Researcher: The target is an endonuclease from Bacteria candidate phyla, possibly a single domain of it: MNDLKTKGQLGEQLAQERYLARGYQLKAKNFTIRGGEIDLVMQKADELVFVEVKVVDGIQDWTSYLSARKFQALERSIEAYCFREGWEESVRLDVVFIARGKVLEVYENVSNN

The starting design is an 88-residue minibinder: SDNLTPGERQRYLNFGQEVVLRPLHRMGLVDLNSPELTDDTIEALKKHGGKFPPEVVEAFLKLLEAAKTDPEARAQLDNIIEKAKKSQ

Predicted structure:
Amino acid sequence: MNDLKTKGQLGEQLAQERYLARGYQLKAKNFTIRGGEIDLVMQKADELVFVEVKVVDGIQDWTSYLSARKFQALERSIEAYCFREGWEESVRLDVVFIARGKVLEVYENVSNN
Amino acid sequence: SDNLTPGERQRYLNFGQEVVLRPLHRMGLVDLNSPELTDDTIEALKKHGGKFPPEVVEAFLKLLEAAKTDPEARAQLDNIIEKAKKSQ
């Protein structure tokens, strides 16, 4: 059985490869602040895409993944990254579910409208 | 959890509702190309809803019921469905 750290790293790599194939460039991995973390930061043109990666057995395991508390921490981490980098252009948050070595679902732009 | 503004909470609930729709589609309980949600969908959520955060399930059930008669609720539901279609 693979440990959780190894599954997380493989899931992040798979998600990264998906965005690279679509013309995004990697800006950061595992950006961390007190109380929060962002798995990937990708950029294409004037848009930064913050990517949260969740490795699951199936999509119905959602309750262990994204609570209101985790959602708030992601928003705070995005704000911190943008402040540190002086980023003032478009941002979006995407959530990528990985199962059995495959991208299962991608939820784009979840923090806006 | 504890310090979400009303706006942040609504965005969280909207995300949660989108996440709920995708597995229902994979289970064959919702057709994202036909925006109508059925009583079968509601029953599936009642049966399997323990796997989703209770506040998300509650908000989604309220939205489904309100959308039957309230045009603003219908528009909100349609927006969530459209996002679910685009997030593949």

How does it sit on the target?

Modeller: The prediction cannot place it reliably. All the structures and effects discussed here are computed, and none has been confirmed by experiment.

Researcher: What does the swap S87A do, in the binder's fourth helix?

Modeller: Predicted binding is much stronger, making this the best design so far. The binder now settles into place, with Ala87 against target Tyr107 and its backbone hydrogen-bonded to that of target Val106. Serine could make the same backbone bond, so the gain may come from alanine's nonpolar methyl group or its preference for helices.

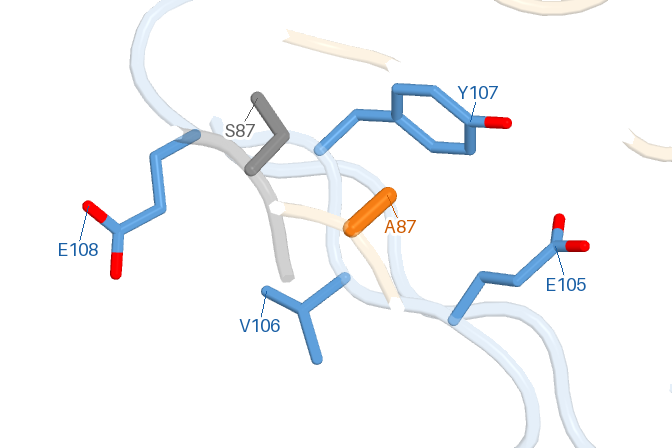
S87A, with the old side chain in gray, the new one in orange and target residues including Val106 and Tyr107 in blue. The close-ups each come from a single predicted structure, whose polar contacts are dashed; the text goes by what most predictions agree on, which may be fewer bonds.

Researcher: Keeping Ala87, what about R11S, R26L and F52V?

Modeller: Together they are predicted to be very damaging. Binder Arg11 and Arg26 form salt bridges with target Glu75 and Glu105, and binder Phe52 rests on target Trp62. With all three replaced, the binder has no reliable placement, though no single swap can be blamed.

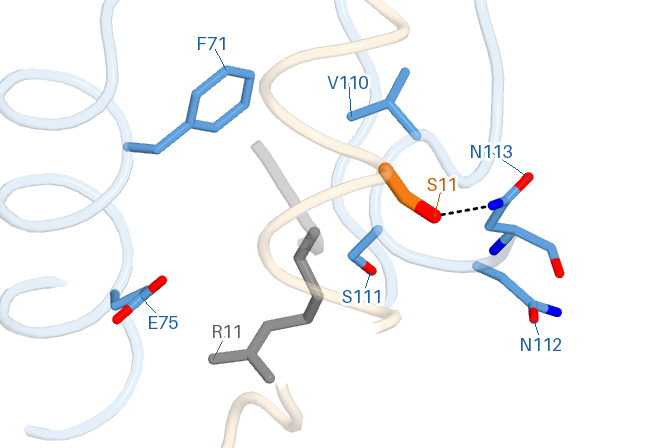
R11S beside target Phe71, Glu75 and Ser111.

Researcher: And K83R, on the S87A design?

Modeller: It is computed to be unfavorable. Lys83 only grazes the target, whereas arginine hydrogen-bonds to the backbone of target Glu108 and leans on Asn113. Elsewhere, binder Lys51 loses its backbone bond to target Trp62, which may outweigh that gain.

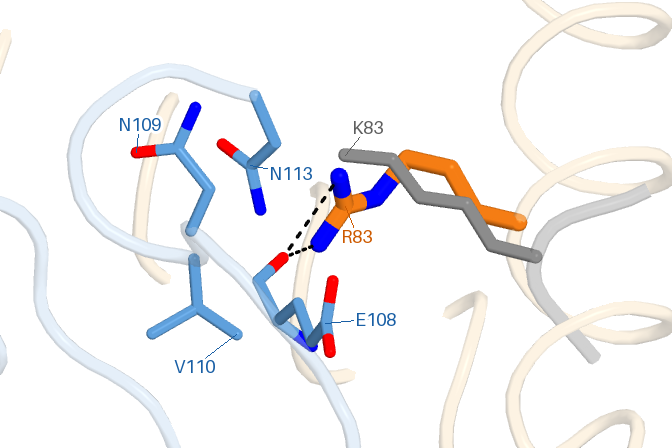
K83R near target Glu108 and Asn113.

Researcher: What about G16A instead, in the first helix?

Modeller: Predicted binding is much weaker. Neither glycine nor alanine touches the target steadily here. The cost seems indirect: despite some new contacts, binder Tyr12, Val19 and Lys51 lose interactions with target Leu66, Phe97 and Trp62, respectively.

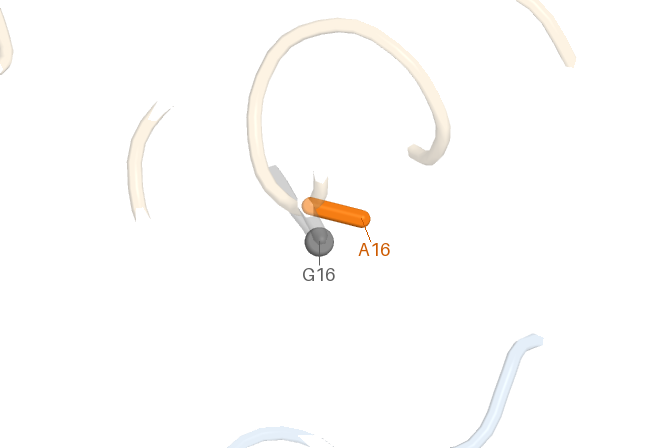
G16A, with no target residue close enough to be drawn.

Researcher: How do N14L, R26L and A87L fare?

Modeller: They are predicted to be very harmful. Leu26 moves to target Ile59 and cannot keep the salt bridge to Glu105. Leu87 still meets target Tyr107 but loses the backbone bond to Val106, and Leu14 gives up a faint contact with target Asn113. The lost polar anchors are a plausible cause.

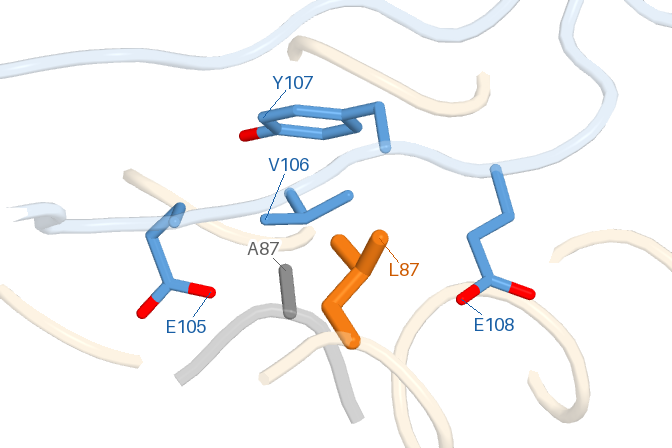
A87L beside target Val106 and Tyr107.

Researcher: And N3S, L4Y and R26Y?

Modeller: This set is computed to be highly unfavorable. It replaces Leu4, which lies on target Ala68 and Gln72, and Asn3, which brushes target Gln72, while removing the charge facing target Glu105. The binder no longer has a dependable position, so its new contacts cannot be read.

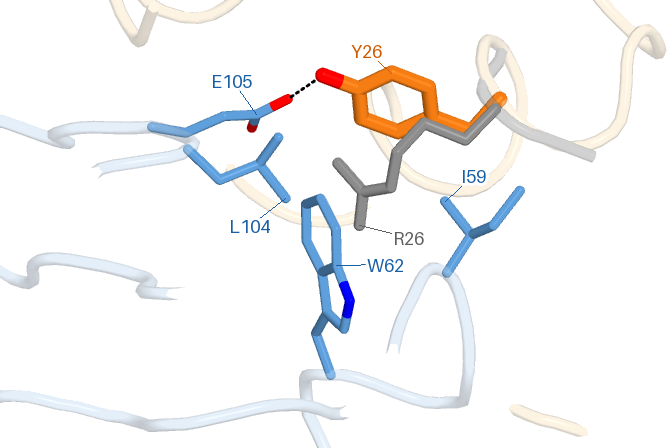
R26Y near target Leu104 and Glu105.

Researcher: What if G16A, P23A and K83R come together?

Modeller: The combination is predicted to be advantageous, and all three join S87A in the best design so far. Ala16 now reaches target Leu66, Ala23 keeps proline's contact with target Trp62, and Arg83 bonds to the backbone of target Glu108. Binder Glu8, Arg11 and Asn14 also gain contacts.

G16A and K83R are each unfavorable alone, so context matters. Removing proline may relax the first helix enough to accommodate them, but no design isolates P23A.

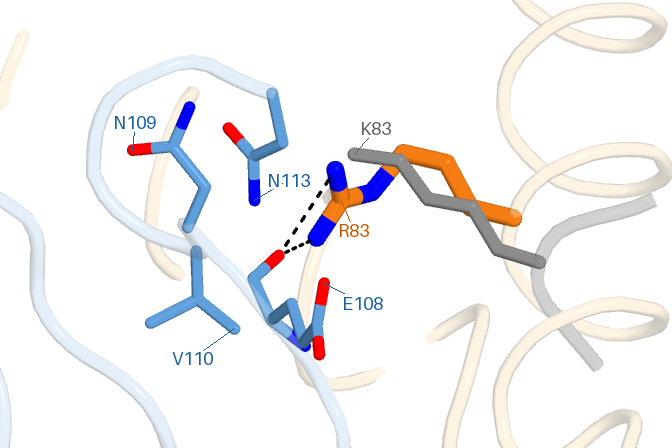
K83R with target Glu108, Asn109 and Asn113.

Researcher: From that design, what does E8A do?

Modeller: It is predicted to be severely damaging. Binder Glu8 hydrogen-bonds to target Gln72 and forms a salt bridge with target Arg76. Alanine does neither and merely skims the surface, suggesting that this site needs reach and negative charge.

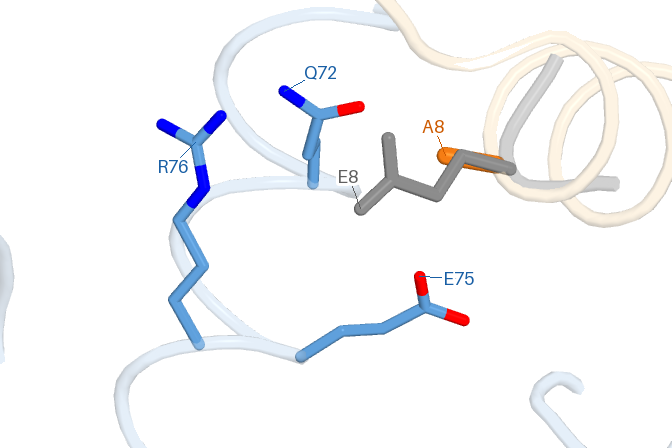
E8A facing target Gln72, Glu75 and Arg76.

Researcher: And F15H?

Modeller: Predicted binding is far weaker. Histidine touches the same target residues as phenylalanine: Phe71, Val95, Tyr107 and Val110. That pocket is largely hydrophobic, so burying a more polar ring there is probably costly.

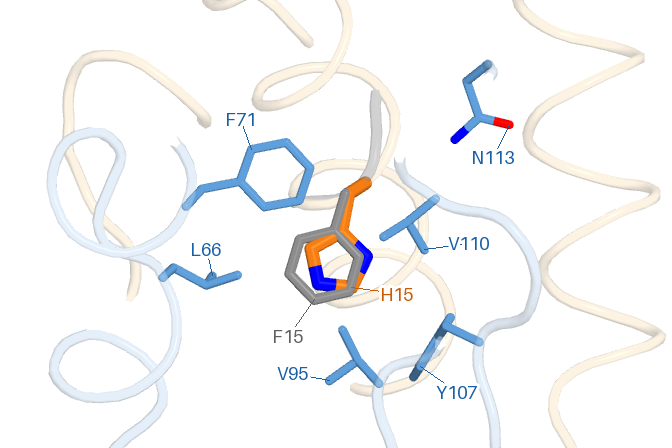
F15H among target Phe71, Val95, Tyr107 and Val110.

Researcher: What about L4S, Y12F and N79Y?

Modeller: They are computed to be strongly unfavorable. Phe12 keeps tyrosine's packing but lacks the hydroxyl that bonds to the backbone of target Leu66. Ser4 gives up leucine's fit against target Ala68 and Gln72. A new hydrogen bond from binder Tyr79 to target Asn113 apparently cannot compensate.

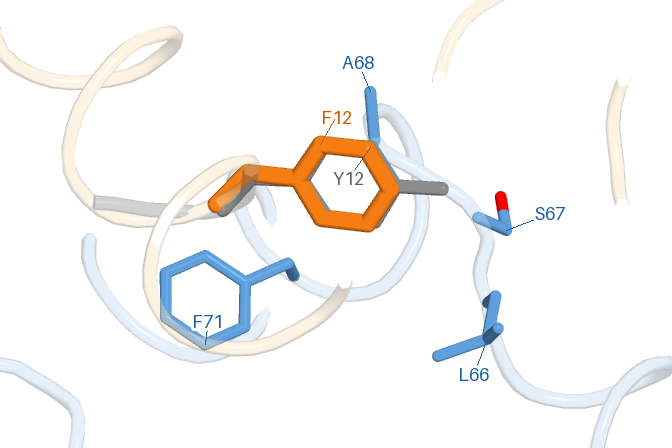
Y12F against target Leu66, Ser67, Ala68 and Phe71.

Researcher: And R11E, N79Y and A87F?

Modeller: That design's predicted binding is much weaker. Binder Glu11 puts a negative charge near target Glu75, turning a salt bridge into a likely repulsion. Phe87 leans on target Val106 without the backbone bond, and binder Tyr79 makes no lasting contact. Several losses may contribute.

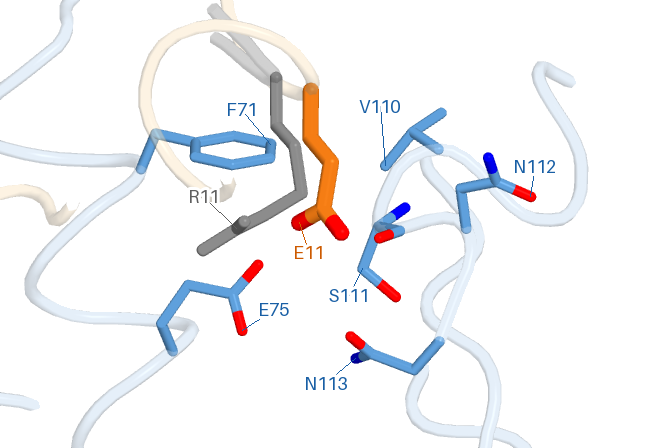
R11E near target Phe71, Glu75 and Ser111.

Researcher: How about N14G, E18W and R26K?

Modeller: The trio is predicted to be harmful. Gly14 loses asparagine's bond to the backbone of target Asn113. Lys26 retains the salt bridge to target Glu105 but not the packing against Leu104. Trp18 spreads beyond target Tyr107 onto Glu108 and Val110, yet that wider coverage does not rescue the design.

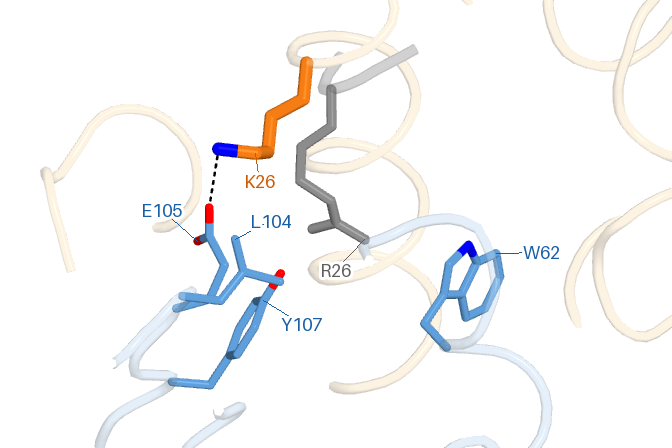
R26K beside target Leu104 and Glu105.

Researcher: What does L4M do?

Modeller: It is predicted to be tolerated, with essentially no change. Methionine lies on target Ala68 and Gln72 just as leucine does, so either nonpolar chain seems to suit this binder loop. The best design so far keeps Leu4.

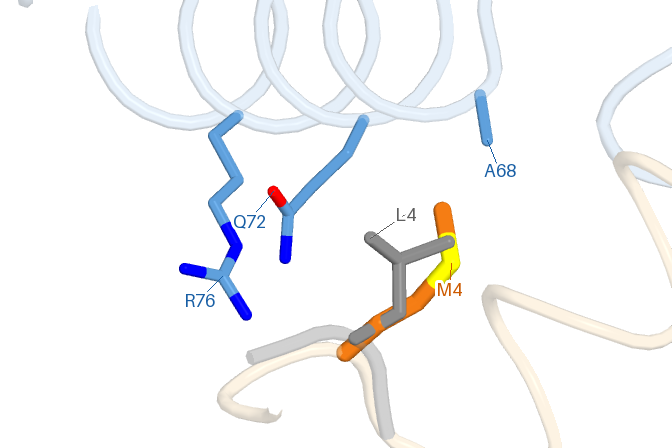
L4M next to target Ala68 and Gln72.

Researcher: And F15L?

Modeller: This swap is predicted to be very damaging. Leucine keeps target Phe71, Tyr107 and Val110 and adds Leu66, but no longer reaches Val95. Taken with F15H, this suggests that the pocket needs both the size and the nonpolar character of phenylalanine.

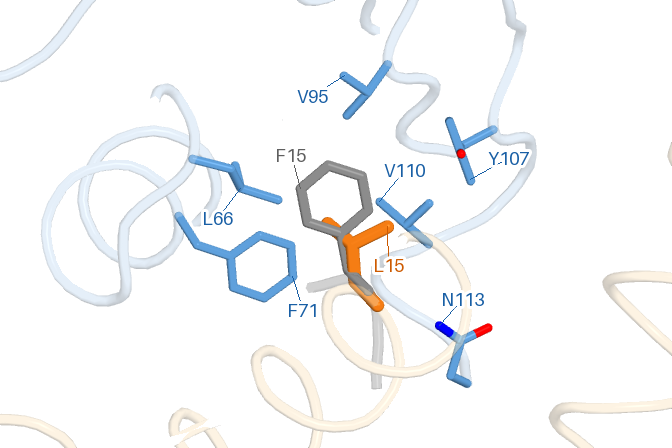
F15L amid target Leu66, Phe71, Val95 and Tyr107.

Researcher: What happens with S1A, R26M and P53V?

Modeller: They are computed to be very unfavorable. Met26 trades target Leu104 and the Glu105 salt bridge for Ile59, much as leucine does. Val53 keeps proline's contact with target Thr63 but loses Leu66, as do binder Tyr12, Ala16 and Val19 in their packing. Binder position 1 stays peripheral.

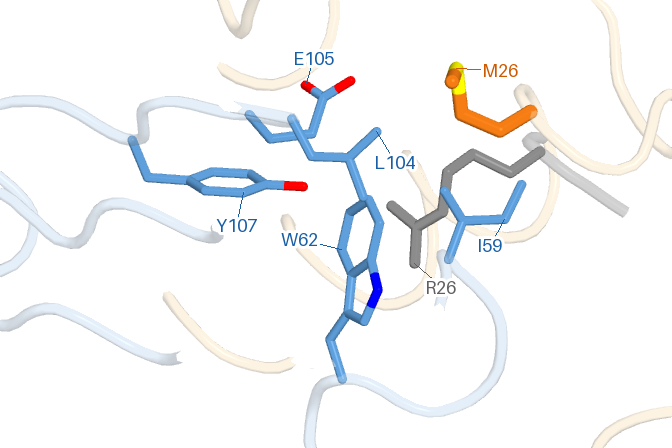
R26M near target Ile59, Leu104 and Glu105.

Researcher: And N3E, R22Y and A23W?

Modeller: Predicted binding is far weaker. Tyr22 offers target Glu105 a hydrogen bond in place of arginine's salt bridge, and Glu3 loses asparagine's bond to target Gln72. Trp23 reaches target Ile59 as well as Trp62. The binder shifts, perhaps to fit that bulk, and its Glu8 parts from target Arg76.

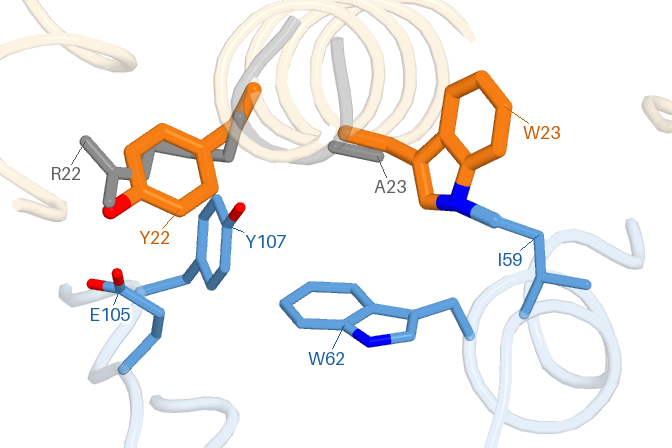
R22Y and A23W with target Ile59, Trp62, Glu105 and Tyr107.

Researcher: What about Y12E, R26K and R83H?

Modeller: These are predicted to be highly harmful, leaving no trustworthy placement. Glu12 substitutes a charge for the ring that covers target Leu66, Ser67, Ala68 and Phe71. That could be costly, but the arginines that engage target Glu105 and Glu108 change too, so the cause is unresolved.

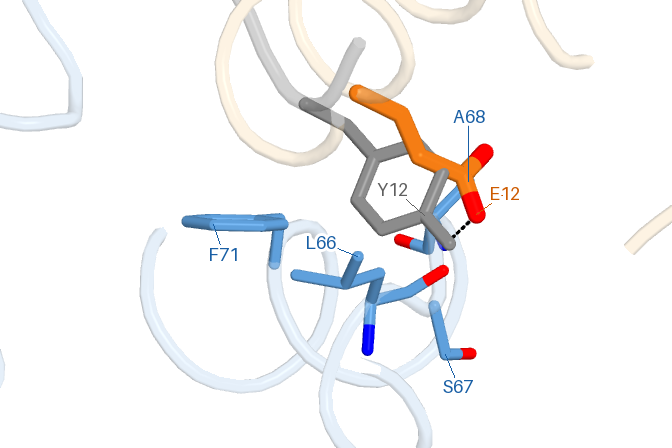
Y12E beside target Leu66, Ala68 and Phe71.

Researcher: And N3Q, R11I and V20A?

Modeller: The result is computed to be strongly unfavorable. Ile11 still touches target Phe71 and Ser111 but loses the Glu75 salt bridge and the bond to Asn113. Gln3 has a backbone hydrogen bond with target Gln72, while Ala20 drops a faint contact with target Leu66. Binder Glu8 also lets go of target Gln72 and Arg76, suggesting wider disruption of this polar patch.

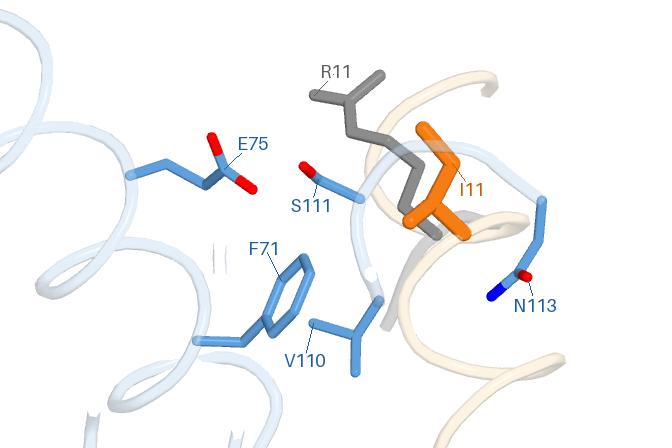
R11I near target Phe71, Glu75 and Ser111.

Researcher: Which design is best overall?

Modeller: The one carrying G16A, P23A, K83R and S87A, with a confidently modelled interface and much stronger predicted binding than the start: SDNLTPGERQRYLNFAQEVVLRALHRMGLVDLNSPELTDDTIEALKKHGGKFPPEVVEAFLKLLEAAKTDPEARAQLDNIIERAKKAQ

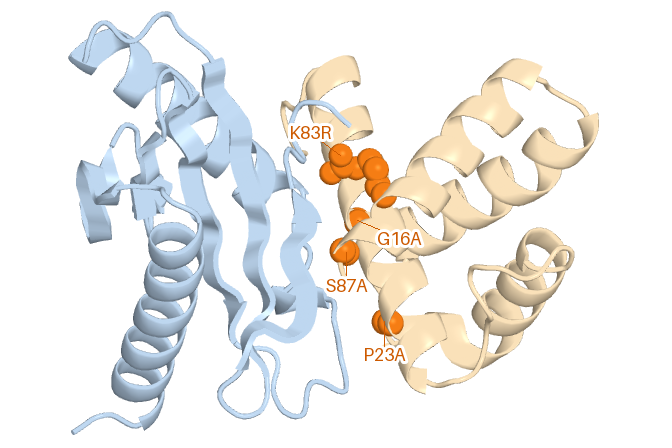
The whole final complex, with the target pale blue, the binder pale orange and side chains that differ from the start as orange spheres.

Researcher: What does this target want from a binder?

Modeller: The predictions favor a helix with a nonpolar center and complementary charges on either side. In the center, binder Phe15 fills the pocket of target Phe71, Val95, Tyr107 and Val110. Binder Tyr12 supplies a ring and a hydrogen bond at target Leu66, and binder Val19 covers target Trp62, Leu66, Phe97 and Tyr107. On the flanks, binder Glu8 pairs with target Arg76, Arg11 with target Glu75, and Arg22 and Arg26 with target Glu105.

They also favor alanine at binder position 87, leucine or methionine at 4, and Ala16, Ala23 and Arg83 as a set. They argue against a smaller or more polar residue at 15 and against stripping the acidic side chain from 8. On the less direct evidence of combined swaps, they also disfavor losing the positive charges at 11, 22 and 26, replacing Tyr12, or adding bulk at 87.